# Mutating an antibody Fv against a DUF1540 protein

A histidine on a strand of the target, a DUF1540 domain-containing protein from Lachnospiraceae, stood out in this site: the antibody's heavy-chain CDR3 lay against it and paired with its backbone. Elsewhere, a loop with neighbouring glutamate and arginine residues faced the light chain.

Target sequence: MTALDCNVSTCGFNDERCCCRSEIDVKGTKADHTDDTCCGSFKKESSEFQNSTRTPNTNLSVGCEAVNCAFNDGNKCSADHIDIAGSSANDAGQTICSSFTCK

Starting Fv: VH: EVQLVESGGGLVQPGRSLTLSCGASGFTFSLHYMHWVRQAPGKGLEWVSGIFPNGLQMGYADSVKGRFIISRDNAKNSLYLHMRSLTAEDTALYYCAKGPPVGASSGYTFAYWGQGTLVTVSS VL: QSVLTQPPSVSAAPGQKVAISCSGSTSNIGRSYVSWYQQFPGTAPKLLLYDNNKRPSGIPDRFSGSKSGTSATLGITGLQTGDEAVYFCSTQDRRLNAALFGGGTKLTVL

Co-folded model of the target and the binder:
């Protein structure tokens, strides 16, 4: 389990910088900078979220495809805390893992 | 040994600008969140701003948003606070504070502090 | 500006113990780790506790911390005259995305 802080307020799963998913996946298999990563679990806020009950989590399971990240351990994040950024994102590609650290 | 040395404080008139600097040594600067925290004379502590290790994400207290800009130069192990439109309410001792390394915690733990640089905003 | 609530002062005799409270809300203490700082007159603050109850190297075990709900507590046992200082709590507020400090508690050792 990894602590998460997420500023992507355009994501339907975001609630006060917490994520309502129990797990997420960070993309960027060939990433060597933060800009090459993203939250692959992003979904843009829409009317479908308005009628659902969602529980914000401060901790969740983080999968990670960014094999060049120092925290990547068998496609799981080994960091105790990560930040996801992209406050005005319209799609997953406009998000990043701000905690990405190249080996 | 961790060292943080602030500079650039002084007496300024309201409405003017000032840039604070903090020189860091004794740790891998580029891996750590860094912060400015201020303390008005005889008052408590107020977090002003923080910056991610890579320098690309920043946070600001509401009282300074739009007026202050935090930045860092990882090649020079230096943290900066660019302050515009200063008012008397900005009078304080400004501390440079070392945050945790990336990946360890939320970034809002202030493990080491400098001695501060005094900013006085007065006519 | 939001401030975590601490008592303005506490006092006790040498050798005794005190507890210093820090009250917040769900968006801060309820969802974020608490840290505590000790400040002597004329000096910079010093990290005393982090992650609610962890001591940095060099901090004696008579300093302890706990958190329950939206409140946190700093406990100090075996009080010494050298413990006279102001104590601040701090945490991230996730709604504001900012660090908050309590107003500070002045400890007097009589």
């Amino acid at each position: 389990m990894t602590a998460l802080d997420c500023n992507v307020s355009t994501c339907g799963f975001n609630d006060e910088r917490c994520c309502c998913r129990s797990e997420i996946d960070v993309k960027g298999t060939k990433a060597d900078h933060t800009d090459d990563t993203c939250c692959g679990s992003f979904k843009k806020e829409s009317s479908e979220f308005q009628n659902s009950t969602r529980t914000p989590n401060t901790n969740l399971s983080v999968g990670c495809e960014a094999v060049n990240c120092a925290f990547n351990d068998g496609n799981k994040c080994s960091a105790d805390h990560i930040d996801i950024a992209g406050s005005s994102a319209n799609d997953a590609g406009q998000t990043i893992c701000s905690s990405f650290t190249c080996k | 040994e961790v060292q943080l040395v602030e500079s650039g404080g002084g007496l300024v008139q309201p409405g003017r600008s000032l840039t604070l600097s903090c020189g860091a040594s004794g740790f891998t600067f580029s891996l750590h969140y860094m912060h400015w925290v201020r303390q008005a004379p005889g008052k408590g502590l107020e977090w002003v701003s923080g910056i991610f290790p890579n320098g690309l994400q920043m946070g600001y207290a509401d009282s300074v948003k739009g007026r202050f800009i935090i930045s860092r130069d990882n090649a020079k192990n230096s943290l900066y606070l660019h302050m515009r439109s200063l008012t008397a309410e900005d009078t304080a001792l400004y501390y440079c504070a070392k945050g945790p390394p990336v990946g360890a915690s939320s970034g809002y733990t202030f493990a080491y502090w400098g001695q501060g640089t005094l900013v006085t905003v007065s006519s | 500006q939001s401030v975590l609530t601490q008592p303005p002062s506490v006092s006790a005799a040498p050798g005794q113990k005190v507890a210093i409270s820090c009250s917040g809300s769900t968006s801060n203490i309820g969802r974020s780790y608490v840290s505590w700082y000790q400040q002597f007159p004329g000096t910079a603050p010093k990290l005393l506790l982090y992650d609610n109850n962890k001591r940095p190297s060099g901090i004696p075990d008579r300093f302890s911390g706990s958190k329950s709900g939206t409140s946190a507590t700093l406990g100090i046992t075996g009080l010494q005259t050298g413990d006279e200082a102001v104590y601040f709590c701090s945490t991230q507020d996730r709604r504001l995305n900012a660090a908050l400090f309590g107003g500070g508690t002045k400890l007097t050792v009589l």

All structures and effects on binding were computed with a model, and none was measured. Numbering ran sequentially along each chain, without an antibody scheme.

## Heavy-chain V to I at position 102, A to L at 104 and S to L at 106; light-chain N to W at 97

In heavy-chain CDR3, V102 rested on target S99, A104 grazed target D80 and H81, and S106 lay against H81. Light-chain N97 hydrogen-bonded to target R17.

Enlarging all four was predicted to be severely damaging, and the starting design was kept. The variant could not be placed reliably, so crowding was only a possible explanation.

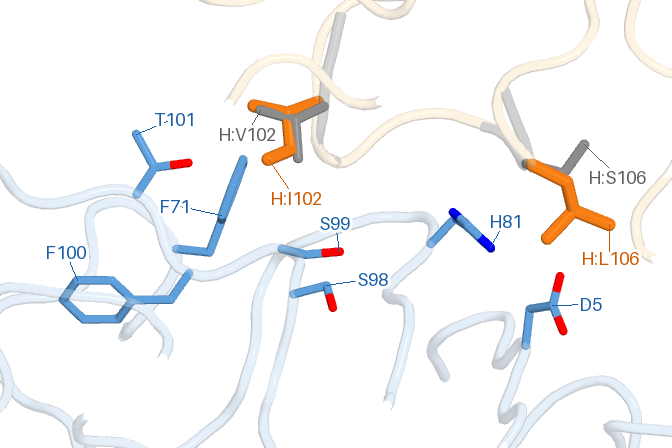
Heavy-chain V to I at position 102 and S to L at 106 near target H81 and S99, with old side chains gray, new ones orange and target residues blue. These views use one predicted model apiece and draw its polar contacts as dashes; the text follows the consensus of the predictions, so the two can differ.

## Heavy-chain N to I at position 54 and A to R at 104

Heavy-chain N54, in CDR2, brushed target T34 and S98, while heavy-chain A104 made similarly faint contact with target D80 and H81.

The modelled interface improved, and both mutations were carried forward. The isoleucine only skimmed T34, and the arginine just reached target F71, D80 and H81. Such faint contacts did not explain the gain.

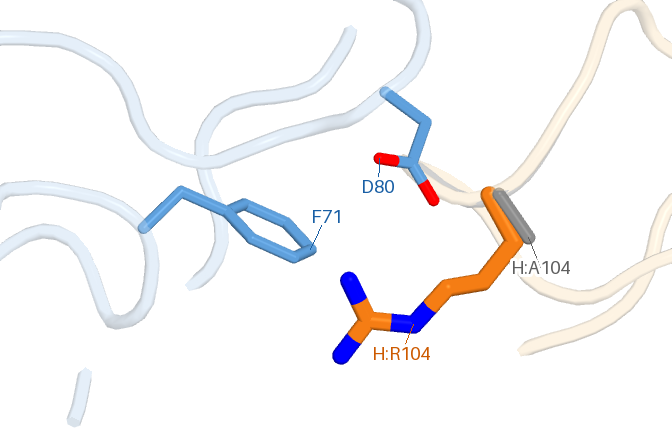
Heavy-chain A to R at position 104, beside target F71 and D80.

## Heavy-chain F to L at position 52; light-chain R to K at 95

Heavy-chain F52, in CDR2, sat against target D83 and S98. Light-chain R95, in CDR3, leaned on target E16.

This pair was predicted to be advantageous and gave the best design so far. The lysine stayed against E16, while the leucine touched its neighbours only lightly. Heavy-chain Y33 settled against target D83, heavy-chain I54 against target S98, and light-chain R94 against E16 in place of target T58. Heavy-chain Q57 lost its hydrogen bond to S98. Removing the ring may have let nearby residues fit more closely, though neither mutation was tested alone.

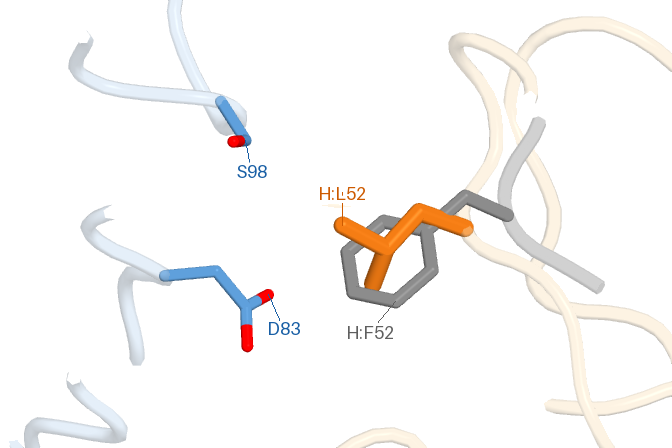
Heavy-chain F to L at position 52, with target D83 and S98.

## Heavy-chain V to L at position 102; light-chain R to Y at 94

Heavy-chain V102 contacted target S99. Light-chain R94, in CDR3, hydrogen-bonded to the backbone of target L4 and R17 and lay along target E16 and C18.

The modelled interface deteriorated sharply, and the variant was dropped. Leucine still met S99, and tyrosine rested on R17 and C18, but the backbone bonds were gone. Their loss was a likely cause, since tyrosine cannot reproduce arginine's spread of hydrogen-bond donors.

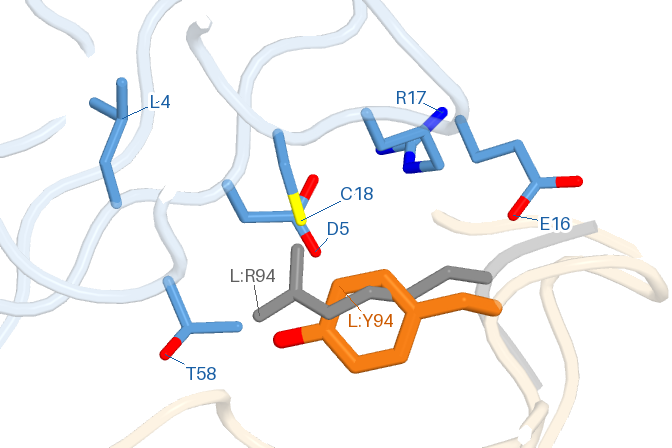
Light-chain R to Y at position 94, among target L4, E16, R17 and C18.

## Heavy-chain G to K at position 103; light-chain Q to K at 92

Heavy-chain G103 formed backbone-to-backbone hydrogen bonds with target D80 and H81. Light-chain Q92, in CDR3, hydrogen-bonded to target D5.

The two lysines were predicted to be highly damaging and were not kept. No dependable binding geometry emerged. A side chain at the glycine position may have obstructed the close approach of the backbones.

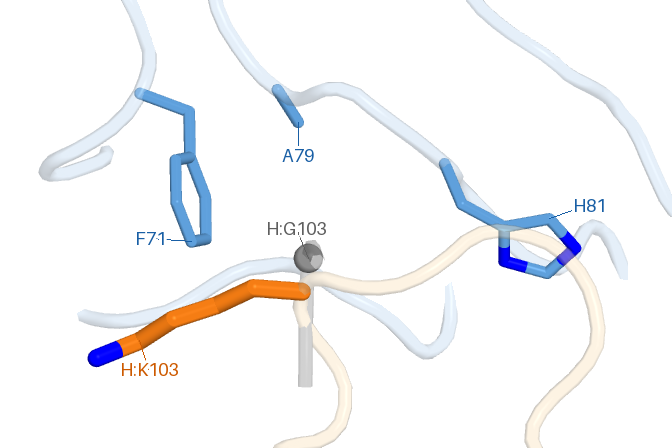
Heavy-chain G to K at position 103, overlaid on the earlier pose near target F71, A79 and H81.

## Heavy-chain I to V at position 54; light-chain R to K at 94

Heavy-chain I54 pressed against target S98, and light-chain R94 held the target backbone at L4 and R17.

The modelled interface deteriorated, leaving the best design so far unchanged. The shorter valine only grazed target T34 and S98. Lysine kept contact with target C18 and formed a salt bridge to target D5, but made no backbone bonds. Heavy-chain V102 gained contact with target F71. Positive charge alone seemed not to replace the arginine, although the valine may have shared the cost.

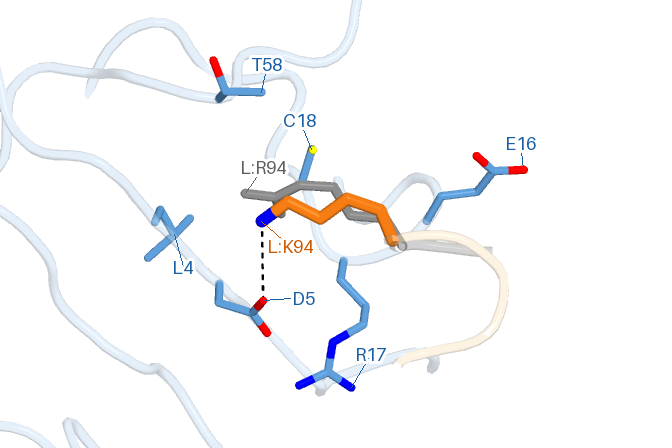
Light-chain R to K at position 94, with target L4, D5, R17 and C18.

## Heavy-chain L to I at position 52 and G to Y at 103

Heavy-chain L52 lightly touched target D83 and S98, while heavy-chain G103 paired with the backbone of target D80 and H81.

Severe damage was predicted, and neither mutation was retained. The complex was too uncertain to read contacts from, but the outcome again fitted a lack of room at the glycine.

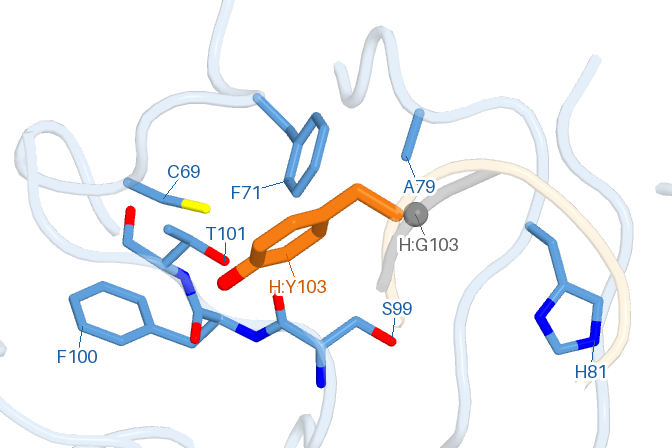
Heavy-chain G to Y at position 103, superimposed on the earlier pose near target F71, H81 and S99.

## Heavy-chain R to N at position 104 and S to N at 106; light-chain S to H at 27 and R to K at 94

Heavy-chain R104 skimmed target D80 and H81, and heavy-chain S106 rested on H81. Light-chain S27, in CDR1, just reached target E16, while light-chain R94 bonded to the target backbone.

Together, the mutations were predicted to be strongly damaging and were discarded. No trustworthy placement was found. Losing the light-chain arginine plausibly contributed, but its effect could not be separated from the others.

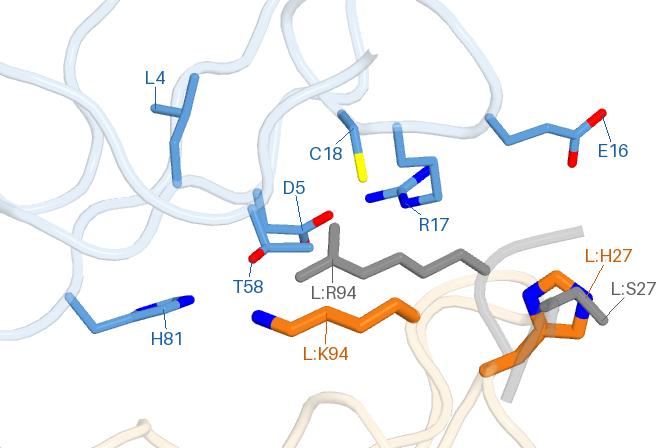
Light-chain R to K at position 94 and S to H at 27, near target L4, E16 and R17.

## Heavy-chain L to I at position 56 and Q to I at 57; light-chain P to A at 56 and N to D at 97

Heavy-chain L56 brushed target A85, I96 and S98. Heavy-chain Q57 and light-chain P56, each in its chain's CDR2, had no stable target contact. Light-chain N97 lay against target R17 and hydrogen-bonded to it.

The modelled interface improved, and all four mutations entered the best design so far. The aspartate formed a salt bridge with R17. Heavy-chain I56 remained peripheral, now also grazing target N7, and the other two new residues made no lasting contact. Heavy-chain I54 gained firmer contact with target T34. Pairing R17 with a negative charge was the most evident explanation, though it was not isolated.

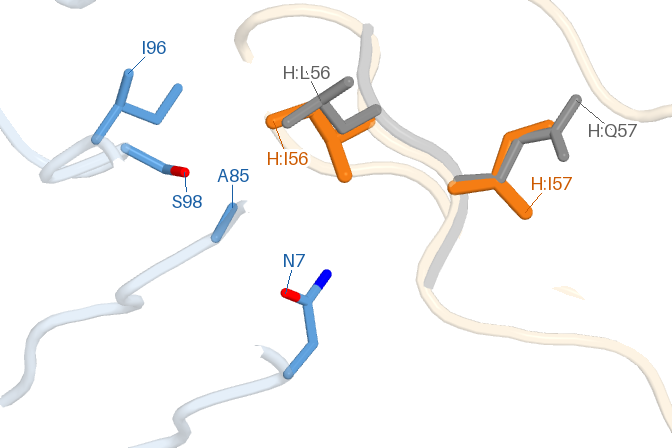
Heavy-chain L to I at position 56 and Q to I at 57, with target N7, A85, I96 and S98.

## Heavy-chain Y to G at position 33 and V to E at 102

Heavy-chain Y33, in CDR1, both lay against target D83 and hydrogen-bonded to it. Heavy-chain V102 sat on target S99.

This variant was predicted to be very damaging and was set aside. Its position on the target was unresolved. Removing the tyrosine's contacts, or bringing a carboxylate toward an already acidic surface, could each have been responsible.

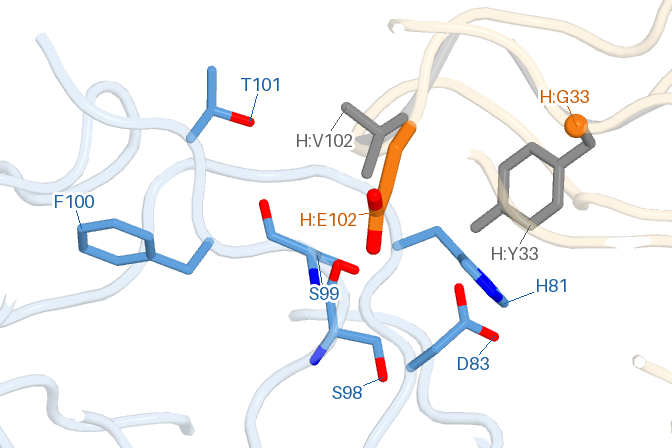
Heavy-chain Y to G at position 33 and V to E at 102, laid onto the earlier pose near target D83 and S99.

## Heavy-chain M to I at position 58; light-chain D to F at 97

Both residues faced target R17: heavy-chain M58, in CDR2, touched it faintly, and light-chain D97 formed the salt bridge.

The mutations were predicted to be damaging and were not adopted. Phenylalanine lay against R17 without pairing its charge, while the isoleucine's backbone hydrogen-bonded to it. Light-chain R94 traded its bond to target L4 for a salt bridge with target D5, and light-chain R31 lost contact with target T58. The new contacts apparently did not make up for those lost.

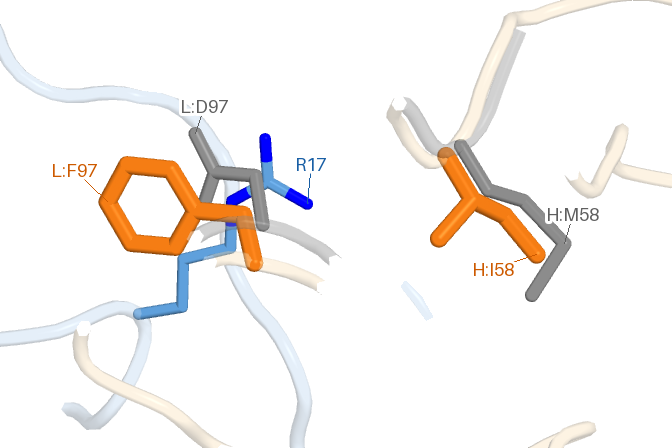
Light-chain D to F at position 97 and heavy-chain M to I at 58, around target R17.

## Heavy-chain L to Y at position 52, I to V at 56 and G to R at 103; light-chain R to Y at 94

Heavy-chain L52 now rested on target D83, and heavy-chain I56 skimmed the patch around target I96. Heavy-chain G103 and light-chain R94 each bonded to the target backbone.

The prediction was severely damaging, so nothing was carried forward. No credible complex formed in the model, perhaps because both backbone attachments were disturbed at once.

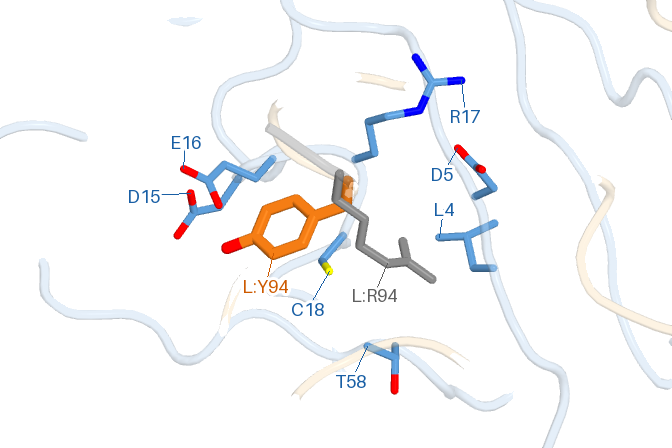
Light-chain R to Y at position 94, overlaid on the earlier pose with target L4, E16, R17 and C18.

## Heavy-chain L to Y at position 31 and I to Y at 54; light-chain R to Y at 31 and R to N at 94

Heavy-chain L31 grazed target T101, and heavy-chain I54 lay against target T34 and S98. Light-chain R31, in CDR1, formed a salt bridge with target E16 and contacted target T58. Light-chain R94 also flanked E16.

Predicted to be highly damaging, this set was rejected. Its geometry was unreliable, but removing two positive charges beside E16 offered a plausible reason.

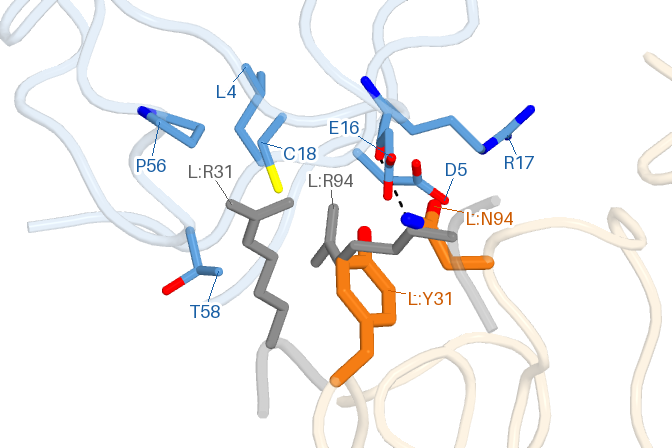
Light-chain R to N at position 94 and R to Y at 31, near target E16, R17 and T58.

## Heavy-chain L to I at position 52; light-chain R to K at 94

Heavy-chain L52 contacted target D83, and light-chain R94 bridged the backbones of target L4 and R17.

The modelled interface deteriorated greatly, and the pair was dropped. Isoleucine lost D83 and only brushed target S98, although heavy-chain I57 gained contact with target A85. Lysine again paired with target D5 and lacked the backbone bonds. Isoleucine's branching near its backbone may have added a poor fit to that loss.

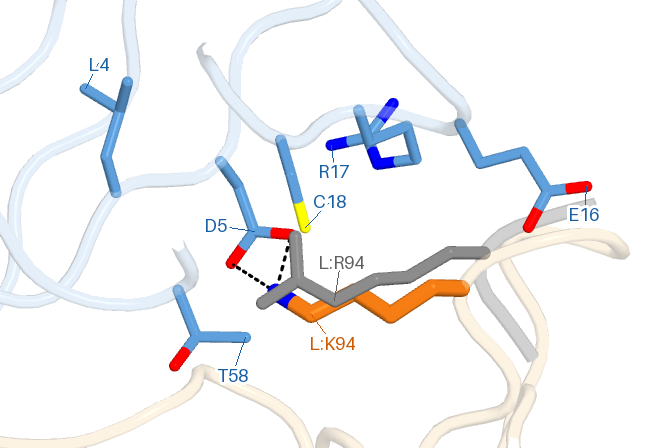
Light-chain R to K at position 94, beside target L4, D5, R17 and C18.

## Light-chain R to T at position 94 and K to R at 95

Both light-chain residues lay against target E16, with R94 also reaching target L4, R17 and C18.

This combination was predicted to be damaging and was not kept. The restored light-chain R95 still met E16. Threonine hydrogen-bonded to the E16 backbone but was probably too short to span the old arginine's partners.

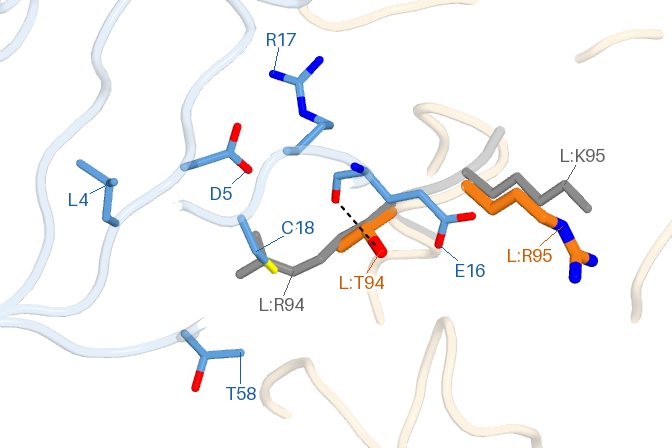
Light-chain R to T at position 94 and K to R at 95, with target L4, E16, R17 and C18.

## Heavy-chain L to R at position 52; light-chain Y to N at 33

Heavy-chain L52 sat against target D83. Light-chain Y33, in CDR1, lightly touched target A3 and N59.

A steep deterioration of the modelled interface followed, and the best design so far stood. Arginine formed a salt bridge with D83, but heavy-chain Y33 no longer lay against that residue, and the asparagine had no stable contact. Heavy-chain I56 and S106 gained contact with target I96 and H81, respectively, while light-chain R94 switched from target L4 to D5. The added charge pairs may have cost too much in overall fit.

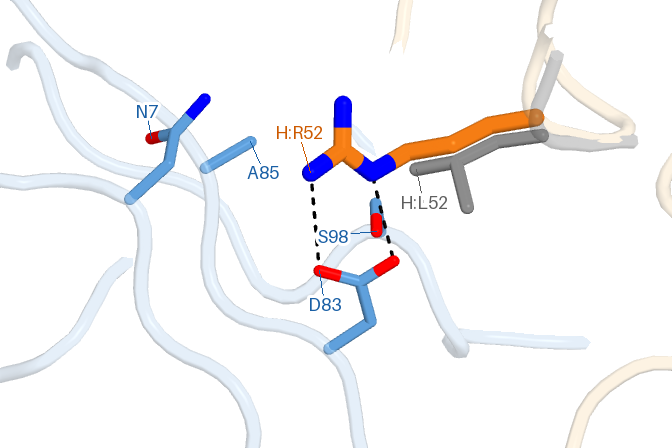
Heavy-chain L to R at position 52, among target N7, D83, A85 and S98.

## Light-chain R to H at position 94 and D to E at 97

Light-chain R94 bonded to the backbone of target L4 and R17, while light-chain D97 paired with the charge of R17.

The modelled interface deteriorated markedly, and neither mutation was retained. Glutamate preserved the salt bridge, whereas histidine engaged only target E16, including its backbone. Light-chain R31 left target T58 and gained bonds to target D15 and E16. With the R17 charge still paired, losing the arginine's reach seemed the likelier cause.

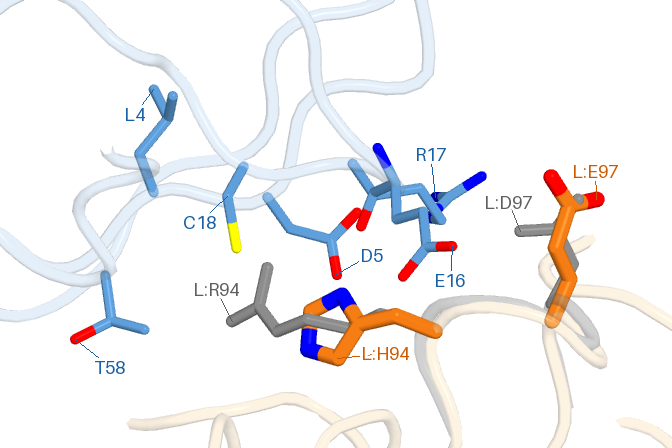
Light-chain R to H at position 94 and D to E at 97, near target L4, E16 and R17.

## The resulting design and what the target favored

The overall best design was predicted to be far better than the start, with a confidently modelled interface. Its heavy-chain mutations were F to L at position 52, N to I at 54, L to I at 56, Q to I at 57 and A to R at 104. Its light-chain mutations were P to A at position 56, R to K at 95 and N to D at 97.

Final Fv: VH: EVQLVESGGGLVQPGRSLTLSCGASGFTFSLHYMHWVRQAPGKGLEWVSGILPIGIIMGYADSVKGRFIISRDNAKNSLYLHMRSLTAEDTALYYCAKGPPVGRSSGYTFAYWGQGTLVTVSS VL: QSVLTQPPSVSAAPGQKVAISCSGSTSNIGRSYVSWYQQFPGTAPKLLLYDNNKRASGIPDRFSGSKSGTSATLGITGLQTGDEAVYFCSTQDRKLDAALFGGGTKLTVL

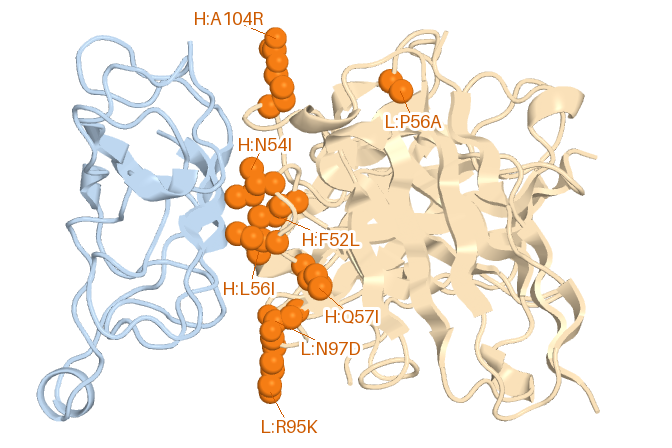
The whole final complex, with the target pale blue, the binder pale orange and side chains that differ from the start as orange spheres.

Around target E16 and R17, the predictions favored complementary charges and hydrogen bonds. Light-chain R94 reached the backbone of target L4 and R17, light-chain D97 paired with R17, light-chain R31 and K95 met E16, and light-chain Q92 bonded to target D5.

Along target D80 to D83, they favored heavy-chain G103 for backbone pairing and heavy-chain Y33 for its hydrogen bond to D83. Moderate aliphatic side chains completed the fit: heavy-chain L52 on target D83, I54 on target T34 and S98, and V102 on target S99.

The predictions argued against replacing light-chain R94, even with lysine, against large side chains at heavy-chain position 103, and against aromatics at light-chain position 97. New salt bridges did not rescue variants that lost existing contacts. Because every variant combined mutations, these preferences remained inferences, firmest where the pattern recurred.